# Substitutions in a nanobody against a Bacillota nucleotidyltransferase domain

The target is a polymerase beta nucleotidyltransferase domain-containing protein from Bacillota, and the sequence used here may be one domain of it. The site spans strands, helices and loops, and it combines aspartates with aromatic and aliphatic side chains. The binder is a nanobody (VHH) of 116 residues.

Target sequence: MNFGLKDEDLDELNNLFGRYPEVEKVIIFGSRAMGNYKKGSDVDLAITGKEVTQETINQINYWLNEESSMPYFFDVIQYEQISNESLKQHIEENGYSLPLY

Starting nanobody: QVQLVESGGGLVRTGGSLRLSCAASGSISSLTKMKWYRQAPGLQREWIATINVLGRTYYASSVEGRFTGSRENEETVYLYLNNLEPEDTAVYYCEVRDIVTGESYWGQGTQVTVSS

All structures and outcomes described here are computed predictions, not experimental results. Residues are numbered sequentially along each chain, not by an antibody scheme.

In the starting complex, the nanobody's CDR1 reaches the target's aspartates: Lys33 forms salt bridges with Asp42, Asp44 and Asp75, and Lys35 pairs with Asp42. In CDR2, Asn52 and Tyr58 hydrogen-bond to target Asp75, Val53 lies against target Leu87, and Leu54 meets target Ile77 and Ile82. In CDR3, Arg97 pairs with target Asp42, Ile99 rests on target Phe29, and Val100 sits against target Met34 and His90.

Each design is made from the running best, which at first is the starting nanobody.

Design 1. Against the running best, Y58N in CDR2 likely ties on binding. The binder's Tyr58 lies against target Phe73 and hydrogen-bonds to Asp75, whereas the shorter asparagine only grazes Asp75. That aspartate also loses its hydrogen bond from binder Asn52 and its packing with binder Lys33. These losses would suggest a cost, so the contacts do not explain the tie. The starting nanobody remains the running best.

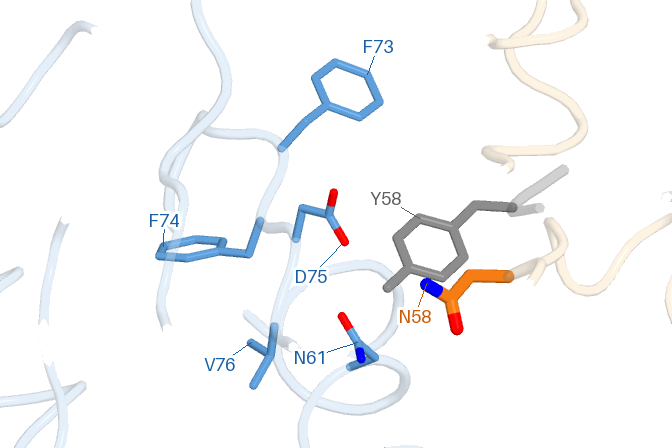
Y58N is shown with the old side chain in gray, the new one in orange, and target residues including Asn61, Phe73 and Asp75 in blue. Throughout, dashed lines are the polar contacts of just the one model drawn; the text follows the consensus of the predictions, so the two can differ.

Design 2. Under R56N in CDR2, the predicted affinity of this binder moves upward. The binder's Arg56 hydrogen-bonds to target Asn58, while the new asparagine gives up that bond and only brushes target Gln81. A long, flexible, charged side chain is costly to immobilize and strip of water, and perhaps this hydrogen bond does not repay the cost. R56N is carried forward.

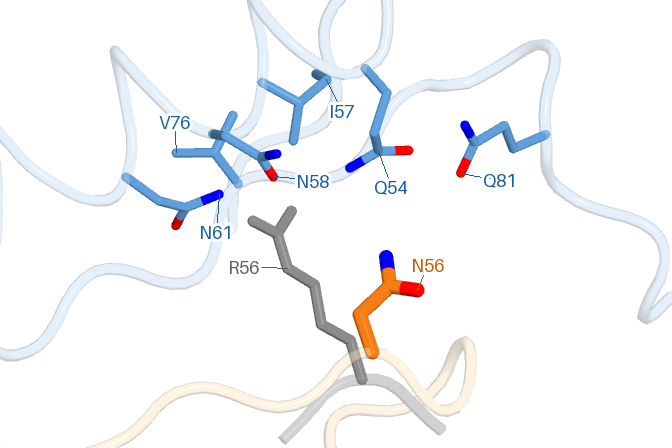
R56N is shown with target residues including Asn58, Asn61 and Gln81.

Design 3. If N52K is engineered into CDR2, the target is predicted to find this binder a far looser partner. The binder's Asn52 fits against target Asp75 and hydrogen-bonds to it. With lysine, the complex cannot be modelled reliably, so its new contacts are unknown. A positive charge beside an aspartate can look attractive, but the longer side chain may not fit where a compact amide does, especially with binder Lys33 already engaging the same carboxylate. Asn52 stays.

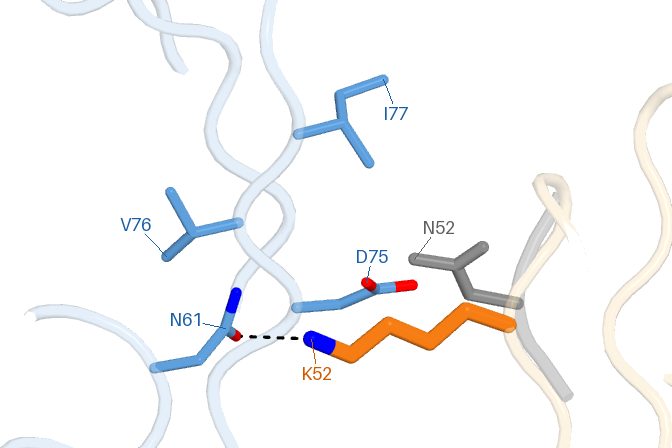
N52K is shown with target Asn61, Asp75, Val76 and Ile77.

Design 4. With I99A in CDR3, binding is expected to decrease sharply relative to the running best. The binder's Ile99 rests its side chain on target Phe29 and makes a backbone-to-backbone hydrogen bond with target Ser31. The alanine variant yields no dependable bound arrangement. Alanine has the same backbone groups but only a methyl side chain, so lost hydrophobic bulk, which may help seat the loop, is a plausible cause. Ile99 is retained.

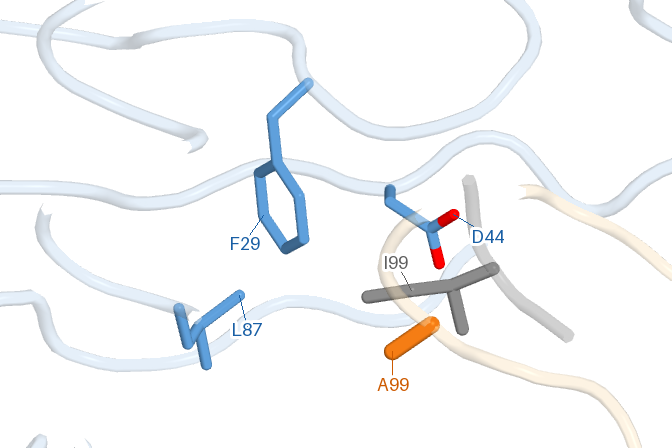
I99A is shown with target Phe29, Asp44 and Leu87.

Design 5. If the binder undergoes L54M and T57V in CDR2, its complex with the target is predicted to form more readily. Like the leucine before it, Met54 lies against target Ile77 and Ile82, and it also reaches Gln81. Its longer, unbranched chain may follow this largely nonpolar surface more closely. Binder position 57 has no lasting target contact as either threonine or valine. Elsewhere, binder Tyr58 recovers its starting contacts with target Phe73 and Asp75, which have lapsed in the running best, while framework Trp47 leaves Phe73. Neither substitution can be credited alone, and both are carried forward.

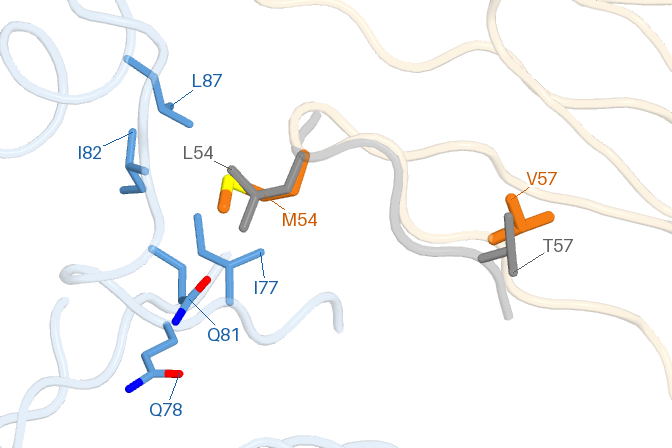
L54M and T57V are shown with target residues including Ile77, Gln81 and Ile82.

Design 6. Against the running best, S30E in CDR1 likely ties on binding. The binder's Ser30 hydrogen-bonds to target Asn84, whereas glutamate bonds to target Ser86 and lies against it. One polar contact appears to replace another of similar value. The running best is unchanged.

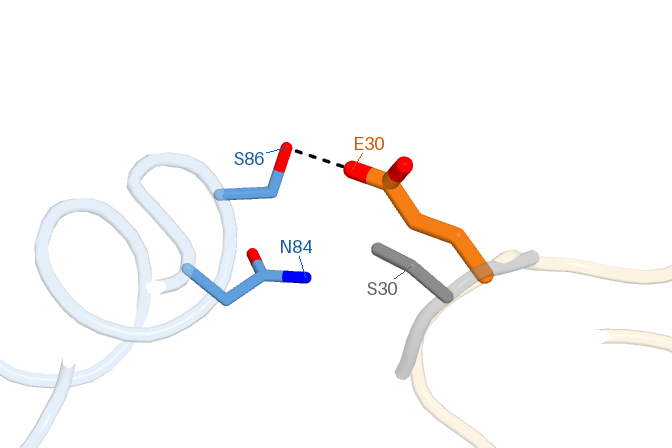
S30E is shown with target Asn84 and Ser86.

Design 7. Under M34F in the binder's CDR1, modelled affinity moves upward. Neither methionine nor phenylalanine here keeps in contact with the target, but other contacts shift. Binder Trp47 and Thr50 settle against target Phe73, and binder Tyr58 gains a hydrogen bond to the backbone of target Val76. Meanwhile, binder Ser30 loses its bond to target Asn84, and binder Lys33 loses its packing with target Asp75. The effect is probably indirect: a rigid ring between Lys33 and Lys35 may adjust how the nanobody presents its binding face. M34F is carried forward.

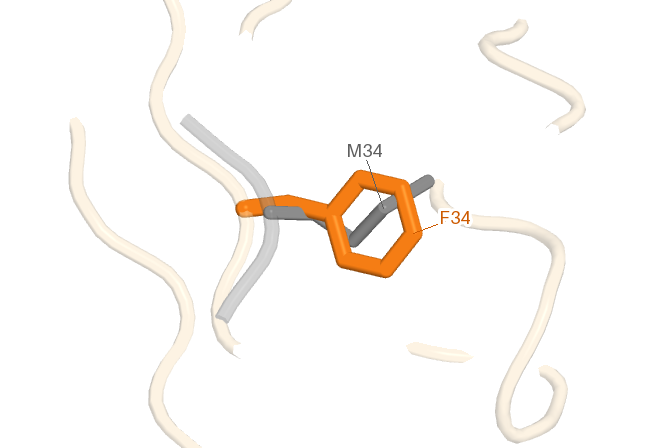
M34F is shown in the binder, with no target residue close enough to be drawn.

Design 8. If V100T is engineered into CDR3, the target is expected to find this binder a looser partner. The binder's Val100 sits against target Met34 and His90, and its backbone hydrogen-bonds to target Asn36. Threonine keeps only the His90 contact. The two side chains have nearly the same shape, but threonine carries a hydroxyl in place of a methyl, which suggests that this patch prefers a nonpolar group. Val100 stays.

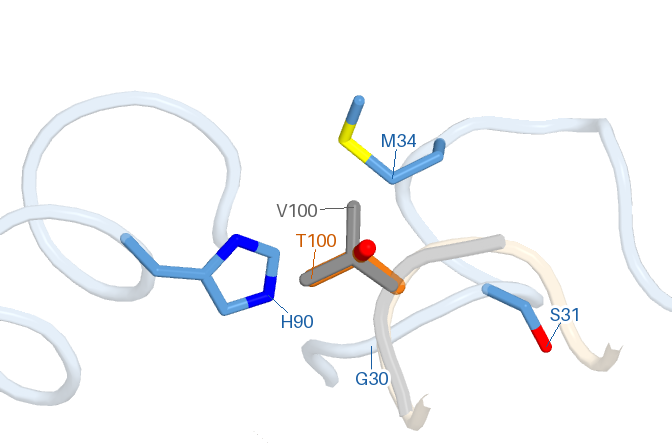
V100T is shown with target Gly30, Ser31, Met34 and His90.

Design 9. Once S30E in CDR1 is combined with T101S and E103D in CDR3, binding is expected to increase relative to the running best. The binder's Ser30 by now only skims target Asn84 and Ser86, and glutamate supplies a hydrogen bond to Ser86. Binder Ser101, like threonine, has just glancing contact with target Ser31, Asn36 and Lys38. Binder Asp103 preserves the salt bridge that Glu103 makes with target Lys38, using a shorter side chain. S30E alone ties in design 6, so the gain could come from the CDR3 substitutions, from glutamate being worth more now that the serine has lost its bond, or from both. All three substitutions are carried forward.

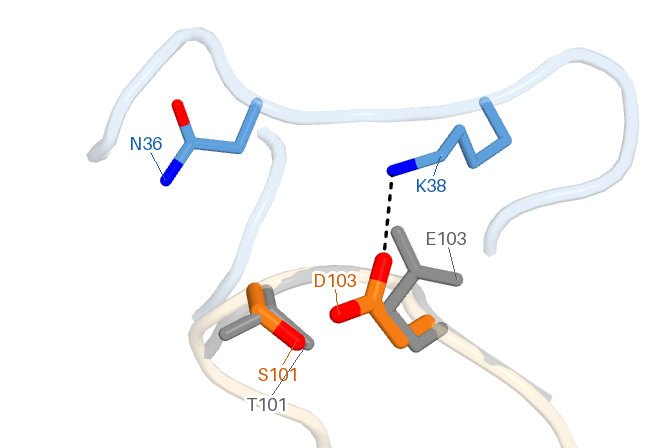
T101S and E103D are shown with target Asn36 and Lys38.

Design 10. If the binder undergoes Y58M in CDR2 and I99S in CDR3, the complex is predicted to form much less readily. In the running best, Tyr58 lies against target Asn61, Phe73 and Asp75, and it hydrogen-bonds to Asn61, Asp75 and the Val76 backbone. Methionine still meets Asn61 and Asp75 but loses Phe73 and the hydrogen bonds. Binder Ser99 keeps the backbone bond to target Ser31, which is Ile99's only steady contact at this stage, yet neighbouring Val100 comes away from target Met34. Either substitution could account for the drop, and neither is kept.

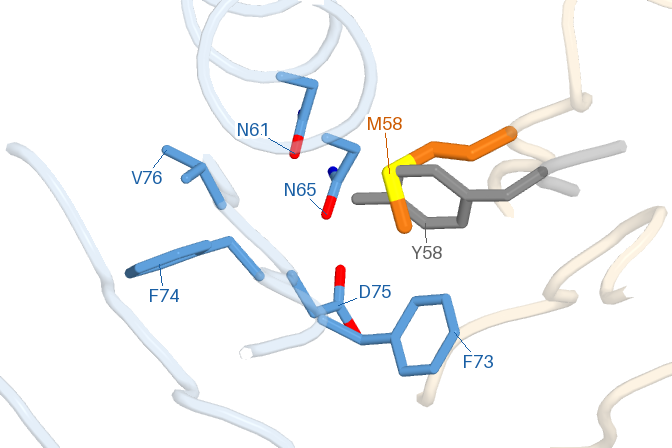
Y58M is shown with target residues including Asn61, Phe73, Asp75 and Val76.

Design 11. Against the running best, the combination of L31I, Y58K and R97V likely loses heavily on binding. In CDR1, Ile31 keeps leucine's contacts with target Ser86 and Leu87 and adds His90. In CDR2, Lys58 retains only the contact with target Phe73, from which binder Trp47 and Thr50 withdraw. In CDR3, Val97 has no lasting target contact, giving up arginine's salt bridge to Asp42 and its hydrogen bond to the Gly40 backbone. Removing a positive charge from this acidic region is plausibly costly, although its share cannot be separated from the other changes. None of the substitutions is kept.

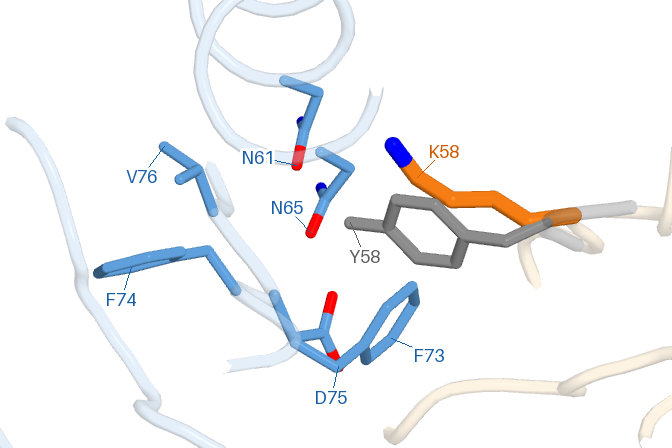
Y58K is shown with target residues including Asn61, Phe73 and Asp75.

Design 12. Under G102F in CDR3, predicted affinity moves steeply downward. The binder's Gly102 makes only faint contact with target Ser31 and Lys38. Phenylalanine presses against Lys38, but that lysine's salt bridge with binder Asp103 disappears, as does the packing of binder Lys33 against target Asp42. The ring may displace a useful charge pair, or the loop may need a backbone shape that glycine adopts more easily. Gly102 stays.

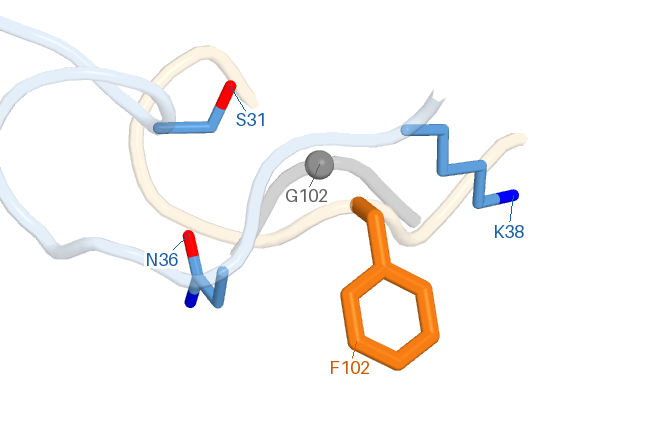
G102F is shown with target Ser31, Asn36 and Lys38.

Design 13. If K33L is engineered into CDR1, the target is predicted to find this binder a much looser partner. The binder's Lys33 forms salt bridges with target Asp42, Asp44 and Asp75, while leucine merely rests against Asp75. Binder Tyr58 also loses its hold on target Phe73 and Asp75, although binder Arg97 gains packing with Asp42. Leucine probably covers part of the aspartate cluster without offsetting its charge, an unfavorable setting for carboxylates. Lys33 is retained.

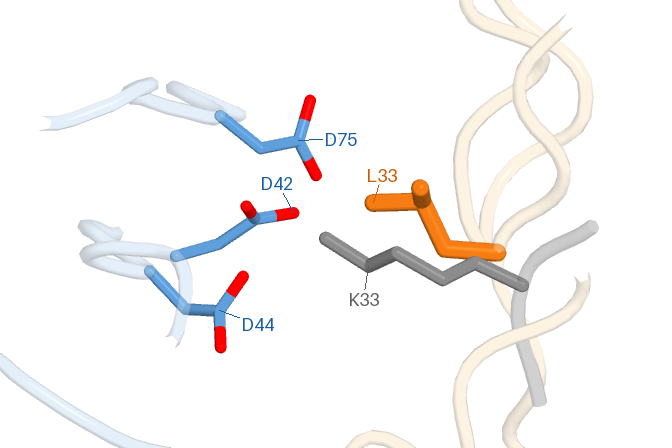
K33L is shown with target Asp42, Asp44 and Asp75.

Design 14. With L31T in CDR1 and V100E in CDR3, binding is expected to decrease greatly relative to the running best. Binder Thr31 keeps leucine's contacts with target Ser86 and Leu87, while binder Glu100 stays against target His90 but loses target Met34. Binder Thr50 and Tyr58 also lift off target Phe73. The result agrees with the apparent preference for a nonpolar residue at position 100 in design 8, though the smaller, more polar residue at 31 may contribute too. Neither substitution is kept.

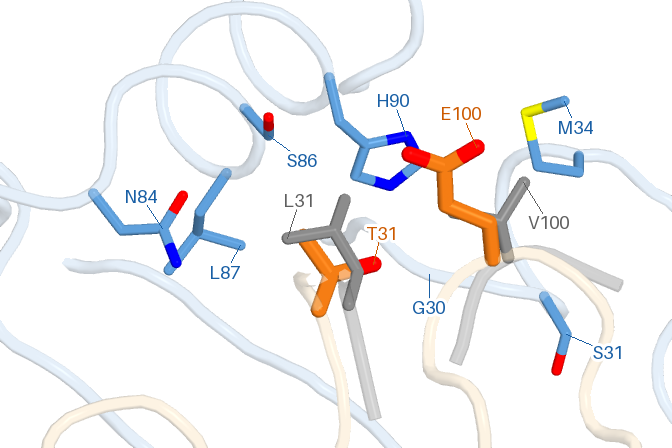
V100E and L31T are shown with target residues including Met34, Ser86, Leu87 and His90.

Design 15. If the binder undergoes K35W in CDR1, its complex with the target is expected to form far less readily. The binder's Lys35 makes a salt bridge with target Asp42, and tryptophan lies against that aspartate with no charge to offer it. Binder Ser101 gains a backbone hydrogen bond to target Asn36, but binder Tyr58 loses its bond to target Val76, and binder Val100 leaves target Met34. Both the missing charge and the added bulk may unsettle the interface. Lys35 stays.

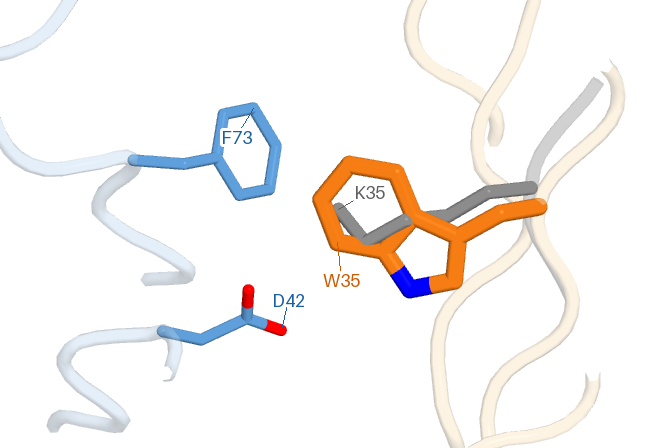
K35W is shown with target Asp42 and Phe73.

Design 16. Against the running best, Y58K alone likely loses on binding by a wide margin. The binder's Tyr58 engages target Asn61, Phe73, Asp75 and Val76, whereas lysine finds no stable partner, even with Asp75 nearby. Binder Thr50 also loses contact with Phe73. Since asparagine is tolerated here in design 1, loss of the ring may not be the whole explanation. Lysine's length and charge may suit the spot poorly, or the running best may rely on this position more than the starting nanobody does. Tyr58 is retained.

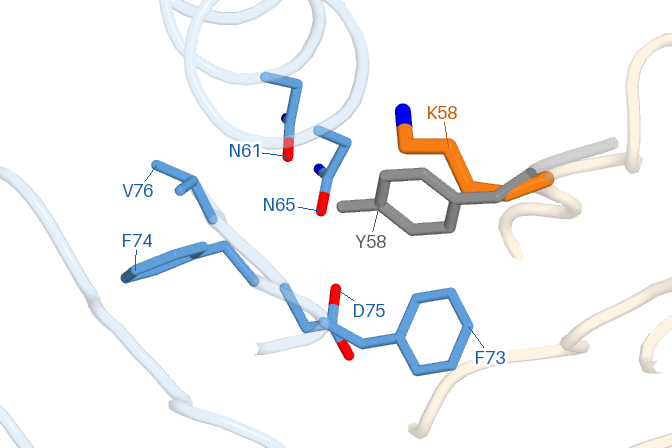
Y58K is shown with target Asn61, Asn65, Phe73, Phe74, Asp75 and Val76.

Design 17. Under Y58F, the predicted affinity of this binder does not move appreciably. Phenylalanine lies against target Asn61, Phe73 and Asp75 just as tyrosine does, but the hydrogen bonds to Asn61, Asp75 and Val76 are gone. This suggests that the ring's packing is sufficient here and that the bonds add little overall, perhaps because they replace similar bonds to water. The running best keeps Tyr58.

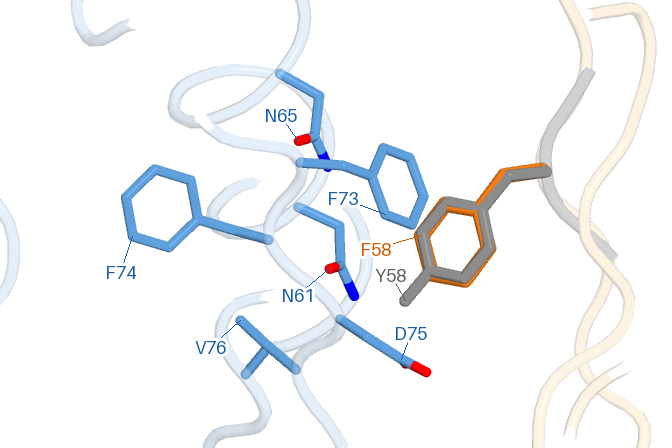
Y58F is shown with target residues including Asn61, Phe73, Asp75 and Val76.

The best design overall is design 9, which carries S30E, M34F, L54M, R56N, T57V, T101S and E103D. It is predicted to bind far better than the starting nanobody, and its interface is modelled with confidence.

Final nanobody: QVQLVESGGGLVRTGGSLRLSCAASGSISELTKFKWYRQAPGLQREWIATINVMGNVYYASSVEGRFTGSRENEETVYLYLNNLEPEDTAVYYCEVRDIVSGDSYWGQGTQVTVSS

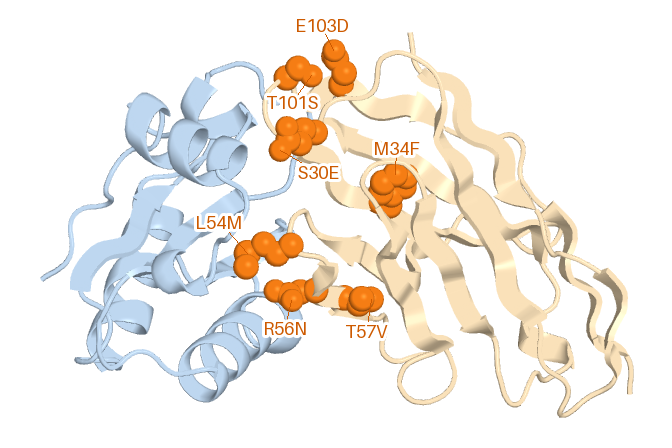
The whole final complex is shown with the target in pale blue, the binder in pale orange, and the side chains that differ from the start as orange spheres.

For this target, the predictions favor well-placed positive charge facing Asp42, Asp44 and Asp75. Binder Lys33 and Lys35 supply it, and replacing either with the uncharged residue tried is very costly. Arg97 joins them, though it is changed only alongside other residues. Extra lysines near the cluster, at binder positions 52 and 58, are strongly disfavored. Position 52 does better with its compact asparagine, and position 58 with an aromatic ring against target Phe73, either tyrosine or phenylalanine, although asparagine ties there in the starting nanobody.

Around that charged centre, the predictions favor keeping nonpolar Ile99 and Val100 in CDR3, the latter against target Met34 and His90. The favored design also places Leu31 and Val53 against target Leu87, Met54 along target Ile77 and Ile82, Glu30 beside target Ser86, and an acidic residue at 103 opposite target Lys38. Asn56 and Phe34 in the binder each improve predicted binding with little or no direct contact. The changes to avoid are removing the charge at binder position 33 or 35, adding lysine at 52 or 58, shrinking 99, making 100 polar, and putting a bulky ring at 102.